Side-chain swaps in a minibinder against a Parabacteroides BT-3987-like domain

An arginine on a loop marks this site, beside strands that carry a tyrosine, a proline and a pair of isoleucines. The target is a BT-3987-like N-terminal domain-containing protein from Parabacteroides, possibly just one domain of it, and the binder is an 80-residue helical minibinder. Every structure and every verdict on binding here comes from computation, and none from measurement.

Target sequence: MKHFIYTIFVCLFVLTGCDNEEPGYGYKDPVVYFSRAGILETKITGSEIPVSVYCSGNPDRGSVTASAAVERSLYDSFTGKSEYQLVPEGFYTASSWTVDIPKKEQIGIFNIPIQASVLGKGKYVLPLKLTDSSPFELLKDKDILYLTFVIE

Starting binder sequence: SEQQRFLKKIYNKGKYFGSKDEIKKRVEKLKSKEEVEQFKNLYEQMIEPLLDMDEKNPEKAKEVIKFVNQLIEKALKRLQ

Predicted structure:
């Protein structure tokens, strides 16, 4: 019994200890990014839009803080700009957020307060950027989220 | 919001929602199309991406996604 348990423990320890430096497996340094990064069609269902921020890696890594902001200048490089117009500034009353991802969790949520009544009929985009994170770094190819809206 | 706390609690109990009955009961109690759409938005922001990224049991994760999507569709039909 004891020797069997000892052997299983040693084998498990060896397996888990050998892979911590491999760059392609889940043992990479954690990174922070938009869970839905890219272009996301969004339905307005109230006075707020929830947005999630994800931190990769083992949740036991500790708590994480990220910063997000509306970044209107991203409209200039938005591939959908011929179809979607930038939301008017009156659409949102806050333009930046601090987002907490608690220890043992992988997702934090911030809520964008909005005034849907300022949108006329049409197609709109609200560009968002992750601007900072601590203690882990942003994943640069997933730090931009374009929320799109179709108002009938 | 209460729906955010519910989704966090269920996911934290088990990656695959511990009990599908809890989710089903919550969705079936929603009384308006707006409430169902709010639940859908939160689920799609908070939970679905984690299930999509599941490398341990991708088929079970797909089953959970399908189950929740079917619950949402059924609720939207019921409330139209």

The starting binder engages mainly through helix 3. Its Glu37, Gln38 and Asn41 meet the target loop bearing Lys43 and Thr45, its Gln45 hydrogen bonds to target Ser52, and its Pro49 lies against target Ser35 and Arg36. Binder Leu42, Met46, Leu50 and Met53 cover the target's Pro50, Tyr54, Ile107 and Ile109. From helix 1, Gln4 and Lys8 reach target Asn111 and Glu105, respectively. Each step makes one swap in the template, the best design so far, and is judged against it.

Step 1 changes glutamine 38 to alanine in helix 3, where the glutamine hydrogen bonds to the backbone of target Thr45. The variant is expected to be a stronger binder and becomes the template. Ala38 only grazes Thr45, while binder Lys8 settles against target Glu105. The hydrogen bond seems dispensable, and alanine's preference for helices may help.

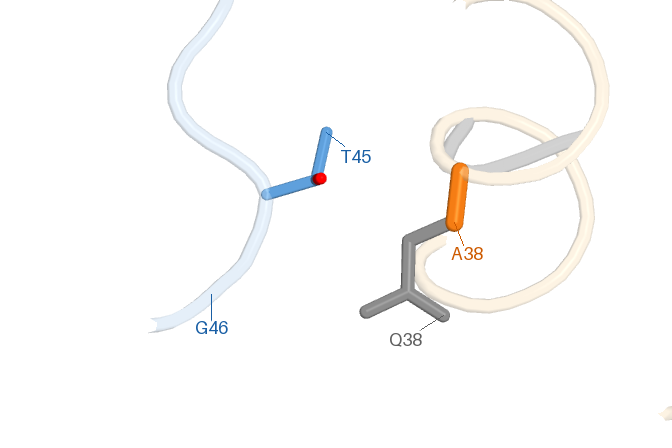
Glutamine 38 to alanine near target Thr45 and Gly46, with the old side chain gray, the new one orange and target residues blue. Only one of the repeated predictions is pictured each time, with dashes for its possible hydrogen bonds; the text goes by what most predictions agree on, which may be fewer bonds.

Step 2 swaps lysine 8 to glutamine in helix 1. The lysine lies along target Glu105 and forms a salt bridge with it. A far weaker binder is predicted, and the template stands. The variant cannot be placed on the target with confidence, so it is unclear whether the lost charge or the shorter hydrocarbon stem matters more.

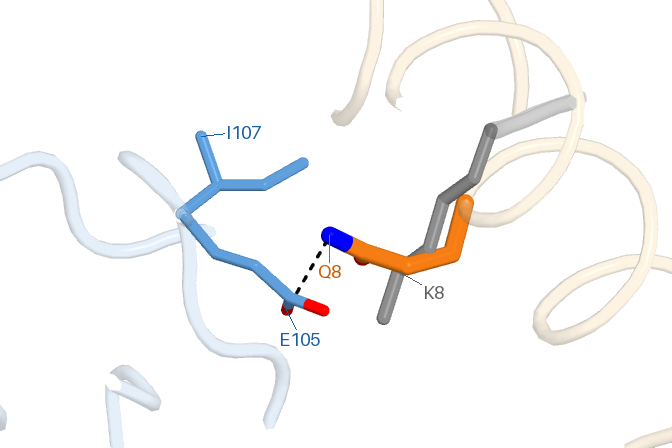
Lysine 8 to glutamine, with target Glu105 and Ile107.

Step 3 takes tyrosine 11 to valine, at a helix 1 position that has no consistent contact with the target. This design is expected to bind more strongly and is carried forward. Val11 rests on target Ile107, the binder shifts, and its Gln4 and Lys8 gain contact with target Ile109, with Gln4 also hydrogen bonding to target Asn111. A compact nonpolar side chain probably lets helix 1 sit better on the isoleucines.

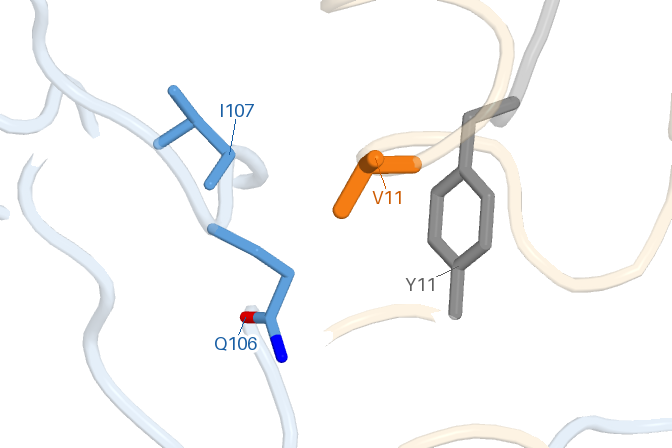
Tyrosine 11 to valine near target Gln106 and Ile107, with the old binder laid onto the new pose.

In step 4 the swap is glutamate 44 to methionine, in helix 3. The glutamate only brushes target Arg36, Leu40 and Glu41. The expected result is a much weaker binder, so Glu44 stays. Met44 hardly reaches Arg36, and although the binder gains contacts elsewhere, including a salt bridge from Asp52 to target Lys142, these do not explain the decline. A negative charge near Arg36 may be useful even without close contact.

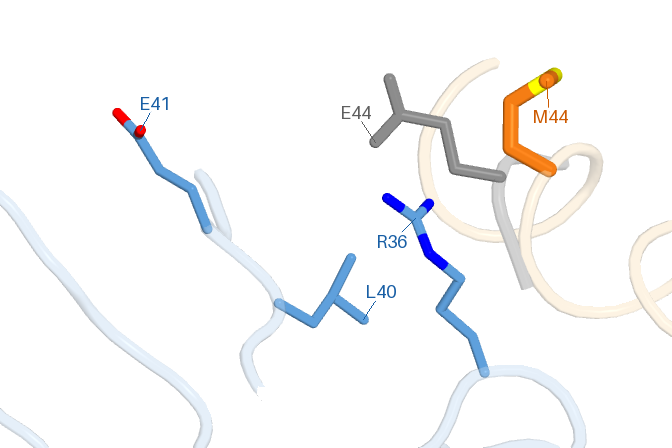
Glutamate 44 to methionine, with target Arg36, Leu40 and Glu41.

Step 5 changes lysine 8 to valine. In the current template, the lysine pairs with target Glu105 and leans on target Ile107 and Ile109. Predicted binding is about unchanged, and the template keeps its lysine. In a shifted pose, Val8 touches both isoleucines without any salt bridge, which suggests that nonpolar contact can be enough here.

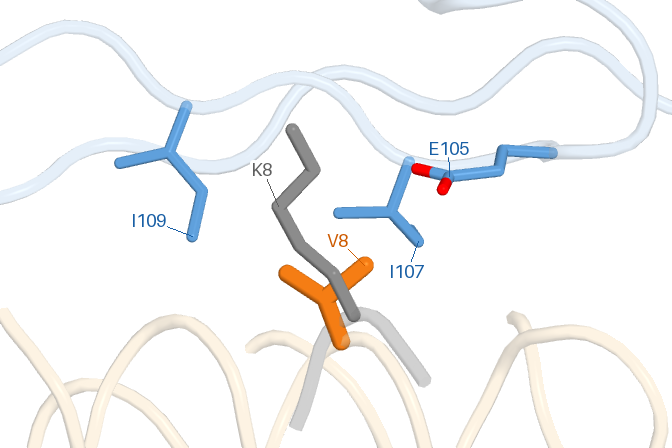
Lysine 8 to valine, with target Glu105, Ile107 and Ile109.

Step 6 swaps lysine 8 to glycine, starting from the same contacts with target Glu105, Ile107 and Ile109. This variant is expected to be a far weaker binder and is set aside. No reliable pose emerges. Glycine has no side chain to offer the isoleucines or the glutamate, and it may also loosen helix 1.

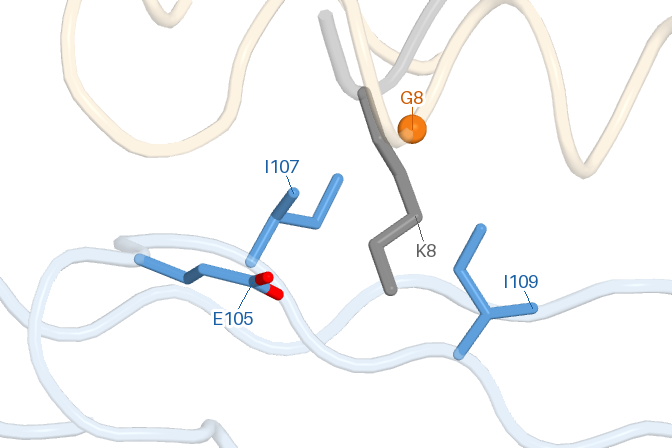
Lysine 8 to glycine, beside target Glu105, Ile107 and Ile109.

Step 7 changes asparagine 12 to histidine in helix 1. The asparagine touches target Glu105 and hydrogen bonds to the backbone of target Gln106. Binding is predicted to be much weaker, and Asn12 is retained. His12 finds no lasting contact, binder Met46 leaves target Ile107, and binder Met53 picks up target Tyr33. The ring probably fits this loop less well than the small amide.

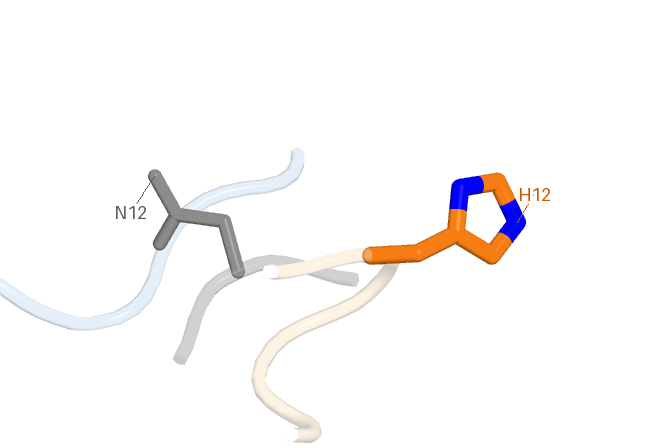
Asparagine 12 to histidine, with the old binder laid onto the new pose and no target residue near enough to draw.

Step 8 takes methionine 53 to isoleucine in helix 3, where the methionine lies against target Tyr54 and Gln106. The swap is expected to give a far weaker binder and is dropped. Ile53 reaches only Tyr54, and as the pose moves, binder Lys8 loses its packing with target Ile109 and binder Gln45 its packing with target Ser52. A shorter, branched side chain apparently cannot match methionine's flexible reach.

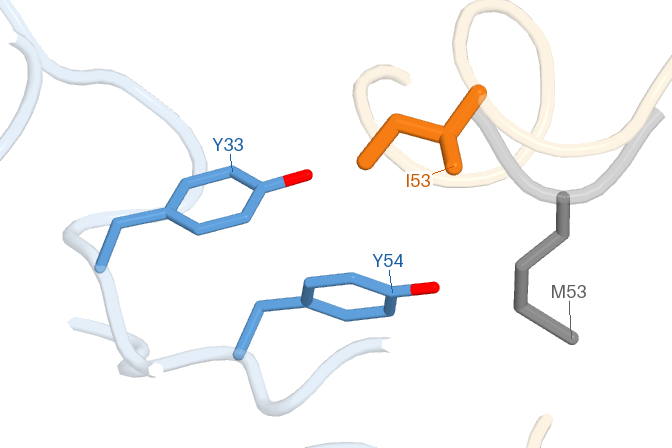
Methionine 53 to isoleucine near target Tyr33 and Tyr54, with the old binder laid onto the new pose.

Step 9 swaps asparagine 57 to leucine, in a binder loop position with no regular target contact. A weaker binder is expected, so the template is unchanged. Leu57 also has no steady partner, yet the binder moves. Its Val11 leaves target Ile107, while its Glu37 pairs with target Lys43 and its Glu48 meets target Arg36. The effect may be indirect, since asparagine adopts loop conformations that leucine disfavors.

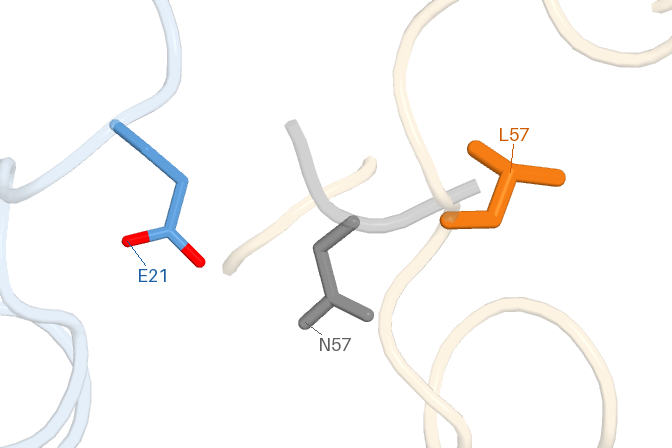
Asparagine 57 to leucine, with target Glu21.

Step 10 changes asparagine 41 to glutamate in helix 3. The asparagine hydrogen bonds to the backbone of target Lys43. The variant is predicted to bind far more weakly and is not kept. Its placement is too uncertain to read contacts from. One possible cause is that an amide can donate a hydrogen bond to a backbone carbonyl, whereas a carboxylate cannot.

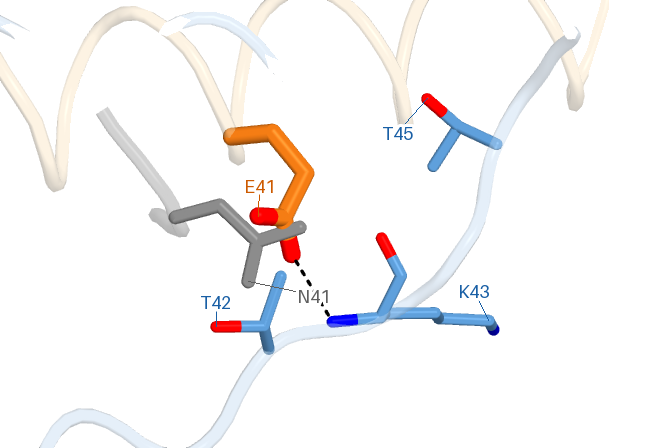
Asparagine 41 to glutamate, with target Thr42, Lys43 and Thr45.

Step 11 takes asparagine 12 to tyrosine, replacing the amide that meets target Glu105 and the Gln106 backbone. A much weaker binder is expected, and the asparagine stays. Tyr12 lies against Glu105 and Gln106 and hydrogen bonds to the target backbone at Gln106 and Ile107. However, binder Gln4 loses its bond to target Asn111, and binder Lys8 and Val11 come off target Ile109 and Ile107, respectively. The large ring seems to make its contacts at the expense of the rest of helix 1.

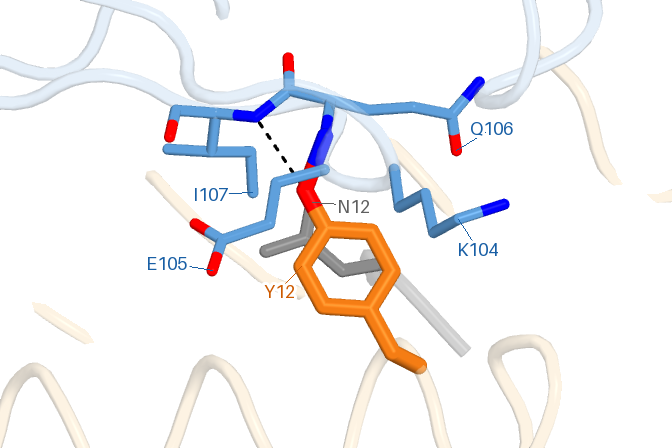
Asparagine 12 to tyrosine, with target Lys104, Glu105, Gln106 and Ile107.

In step 12 the swap is lysine 8 to arginine, at the position spanning target Glu105, Ile107 and Ile109. The prediction is a far weaker binder, leaving the template as it is. Arg8 keeps the salt bridge but loses both isoleucines. In the altered pose, binder Gln4 no longer bonds to target Asn111, and binder Gln45 trades target Arg36 and Leu40 for added contact with Pro50 and Ser52. Set beside valine, this suggests that positive charge cannot make up for a poor fit.

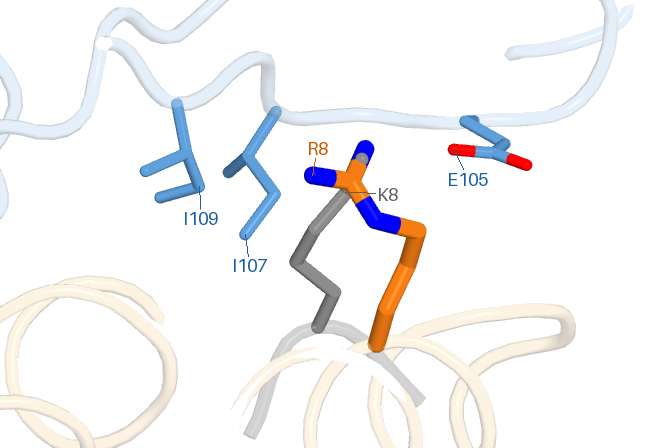
Lysine 8 to arginine, with target Glu105, Ile107 and Ile109.

Step 13 changes glutamate 37 to tyrosine in helix 3, where the glutamate rests against target Lys43 and Thr45. The variant is expected to be a comparable binder, and Glu37 remains. Tyr37 keeps only Lys43, and the pose shifts. Binder Tyr16 gains a hydrogen bond to the backbone of target Gly24, for example, while binder Lys8 loses target Ile109. The gains and losses may roughly cancel.

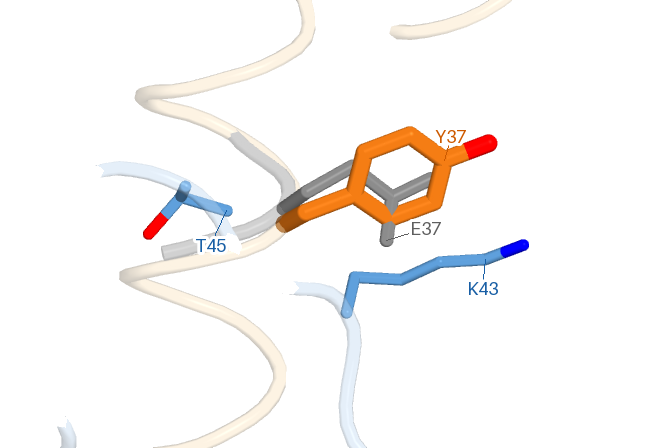
Glutamate 37 to tyrosine, with target Lys43 and Thr45.

Step 14 swaps aspartate 52 to glutamate in helix 3. The aspartate touches target Tyr54 and hydrogen bonds to it. A stronger binder is expected, and this design becomes the template. Glu52 forms a salt bridge with target Arg36, as binder Glu48 also does, although binder Lys8 loses target Ile109. The extra methylene probably gives the carboxylate the reach it needs to pair with the arginine.

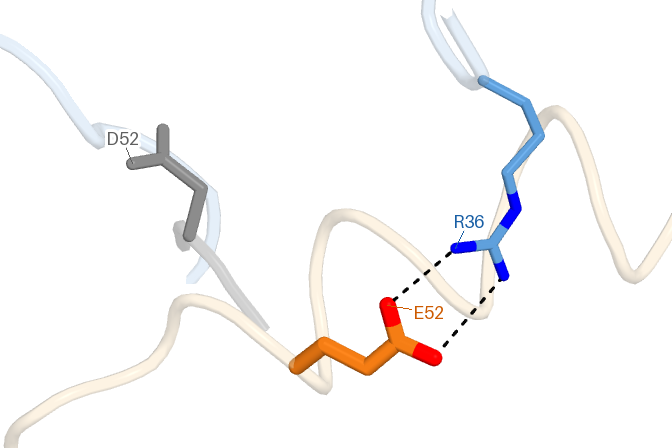
Aspartate 52 to glutamate near target Arg36, with the old binder laid onto the new pose.

Step 15 takes asparagine 12 to arginine. In this template the asparagine rests against target Glu105. Predicted binding is far weaker, and the swap is discarded. Arg12 forms a salt bridge with Glu105 while binder Lys8 loses its own, and the shifted pose takes binder Val11 off target Ile107. As with histidine and tyrosine, a larger residue here seems to disturb nearby packing.

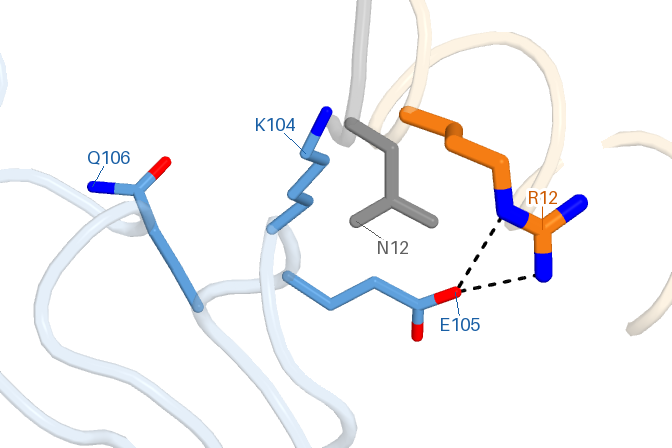
Asparagine 12 to arginine, with target Lys104, Glu105 and Gln106.

Step 16 changes glutamine 45 to tyrosine in helix 3. The glutamine nestles among target Arg36, Leu40 and Ser52 and hydrogen bonds to the target backbone at Pro50 and Ser52. The result is expected to be a much weaker binder, so Gln45 is kept. No dependable pose is found. An amide can both donate and accept hydrogen bonds along a strand edge, and a bulky ring is unlikely to reproduce that geometry.

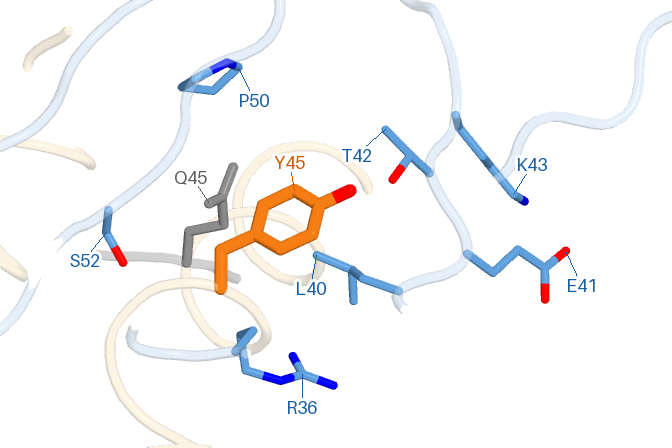
Glutamine 45 to tyrosine, among target residues including Arg36, Leu40, Pro50 and Ser52.

Step 17 swaps glutamate 48 to asparagine in helix 3, where the glutamate forms a salt bridge with target Arg36. A far weaker binder is predicted, and the template holds. Asn48 has no stable contact, the pose moves, and binder Glu52 also loses its bridge to Arg36. The shorter, neutral side chain appears to undo the whole charged arrangement around the arginine.

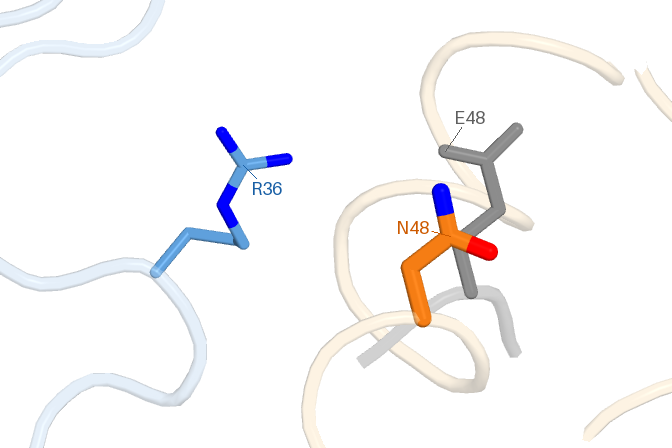
Glutamate 48 to asparagine, with target Arg36.

Step 18 changes valine 11 to threonine, at the helix 1 position resting on target Ile107. This variant is expected to be a weaker binder and is not adopted. Thr11 still touches Ile107, in a shifted pose. The side chains are similar in shape, so the likely cost is a hydroxyl replacing a methyl beside a nonpolar surface.

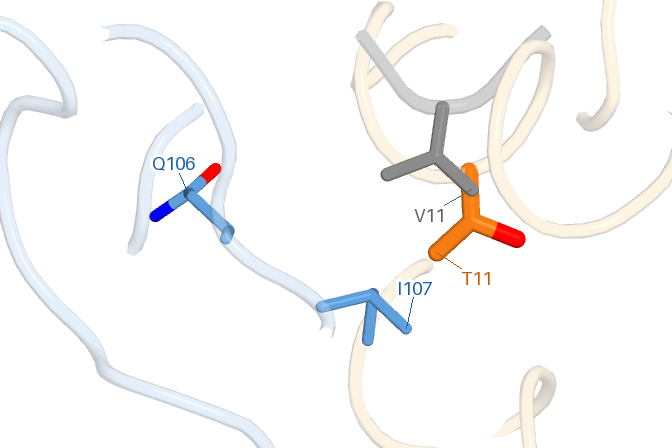
Valine 11 to threonine, with target Gln106 and Ile107.

Step 19 takes valine 11 to leucine, from the same contact with target Ile107. Binding is expected to be far weaker, and valine stays. Leu11 reaches Ile107, but the binder shifts. Its Asn12 leaves target Glu105, and its Gln45 loses target Leu40 and the bond to the Pro50 backbone, though other contacts form. Together with the original tyrosine, this suggests there is little room for anything larger than valine.

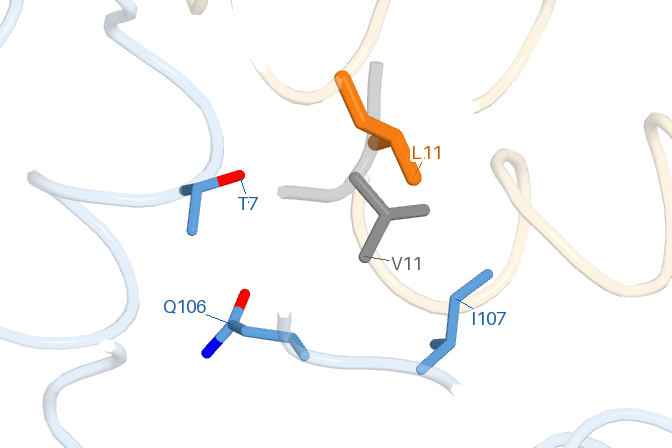
Valine 11 to leucine, with target Thr7, Gln106 and Ile107.

The best design of the series combines glutamine 38 to alanine, tyrosine 11 to valine and aspartate 52 to glutamate. It is expected to be a far stronger binder than the starting design, and its interface is predicted with confidence.

Final binder sequence: SEQQRFLKKIVNKGKYFGSKDEIKKRVEKLKSKEEVEAFKNLYEQMIEPLLEMDEKNPEKAKEVIKFVNQLIEKALKRLQ

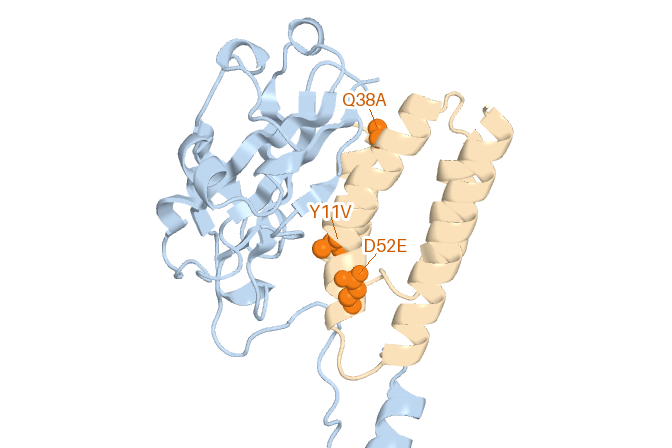
The whole final complex, with the target pale blue, the binder pale orange and the side chains that differ from the start as orange spheres.

On helix 3, the predictions favor glutamates at 48 and 52 to pair with target Arg36, and a glutamine at 45 to bond with the target backbone at Pro50 and Ser52. They prefer methionine to isoleucine at 53, against target Tyr54, and alanine to glutamine at 38, while position 37 accepts glutamate or tyrosine. Binder Glu44 and Asn41 are worth keeping, although the Asn41 hydrogen bond is absent from the final model. Binder Leu42, Met46, Pro49 and Leu50 supply nonpolar contact, but no step tests them.

On helix 1, the predictions favor valine at 11 against target Ile107, a small asparagine at 12 beside target Glu105, and lysine or valine at 8. They disfavor bulky side chains at 11, 12 and 45, a hydroxyl at 11, glutamine, glycine or arginine at 8, an acid at 41, leucine at 57, and removal of the acids near target Arg36. A new hydrogen bond or salt bridge is no assurance of stronger predicted binding, especially when it comes with helix 1 losing its Val11 contact with target Ile107.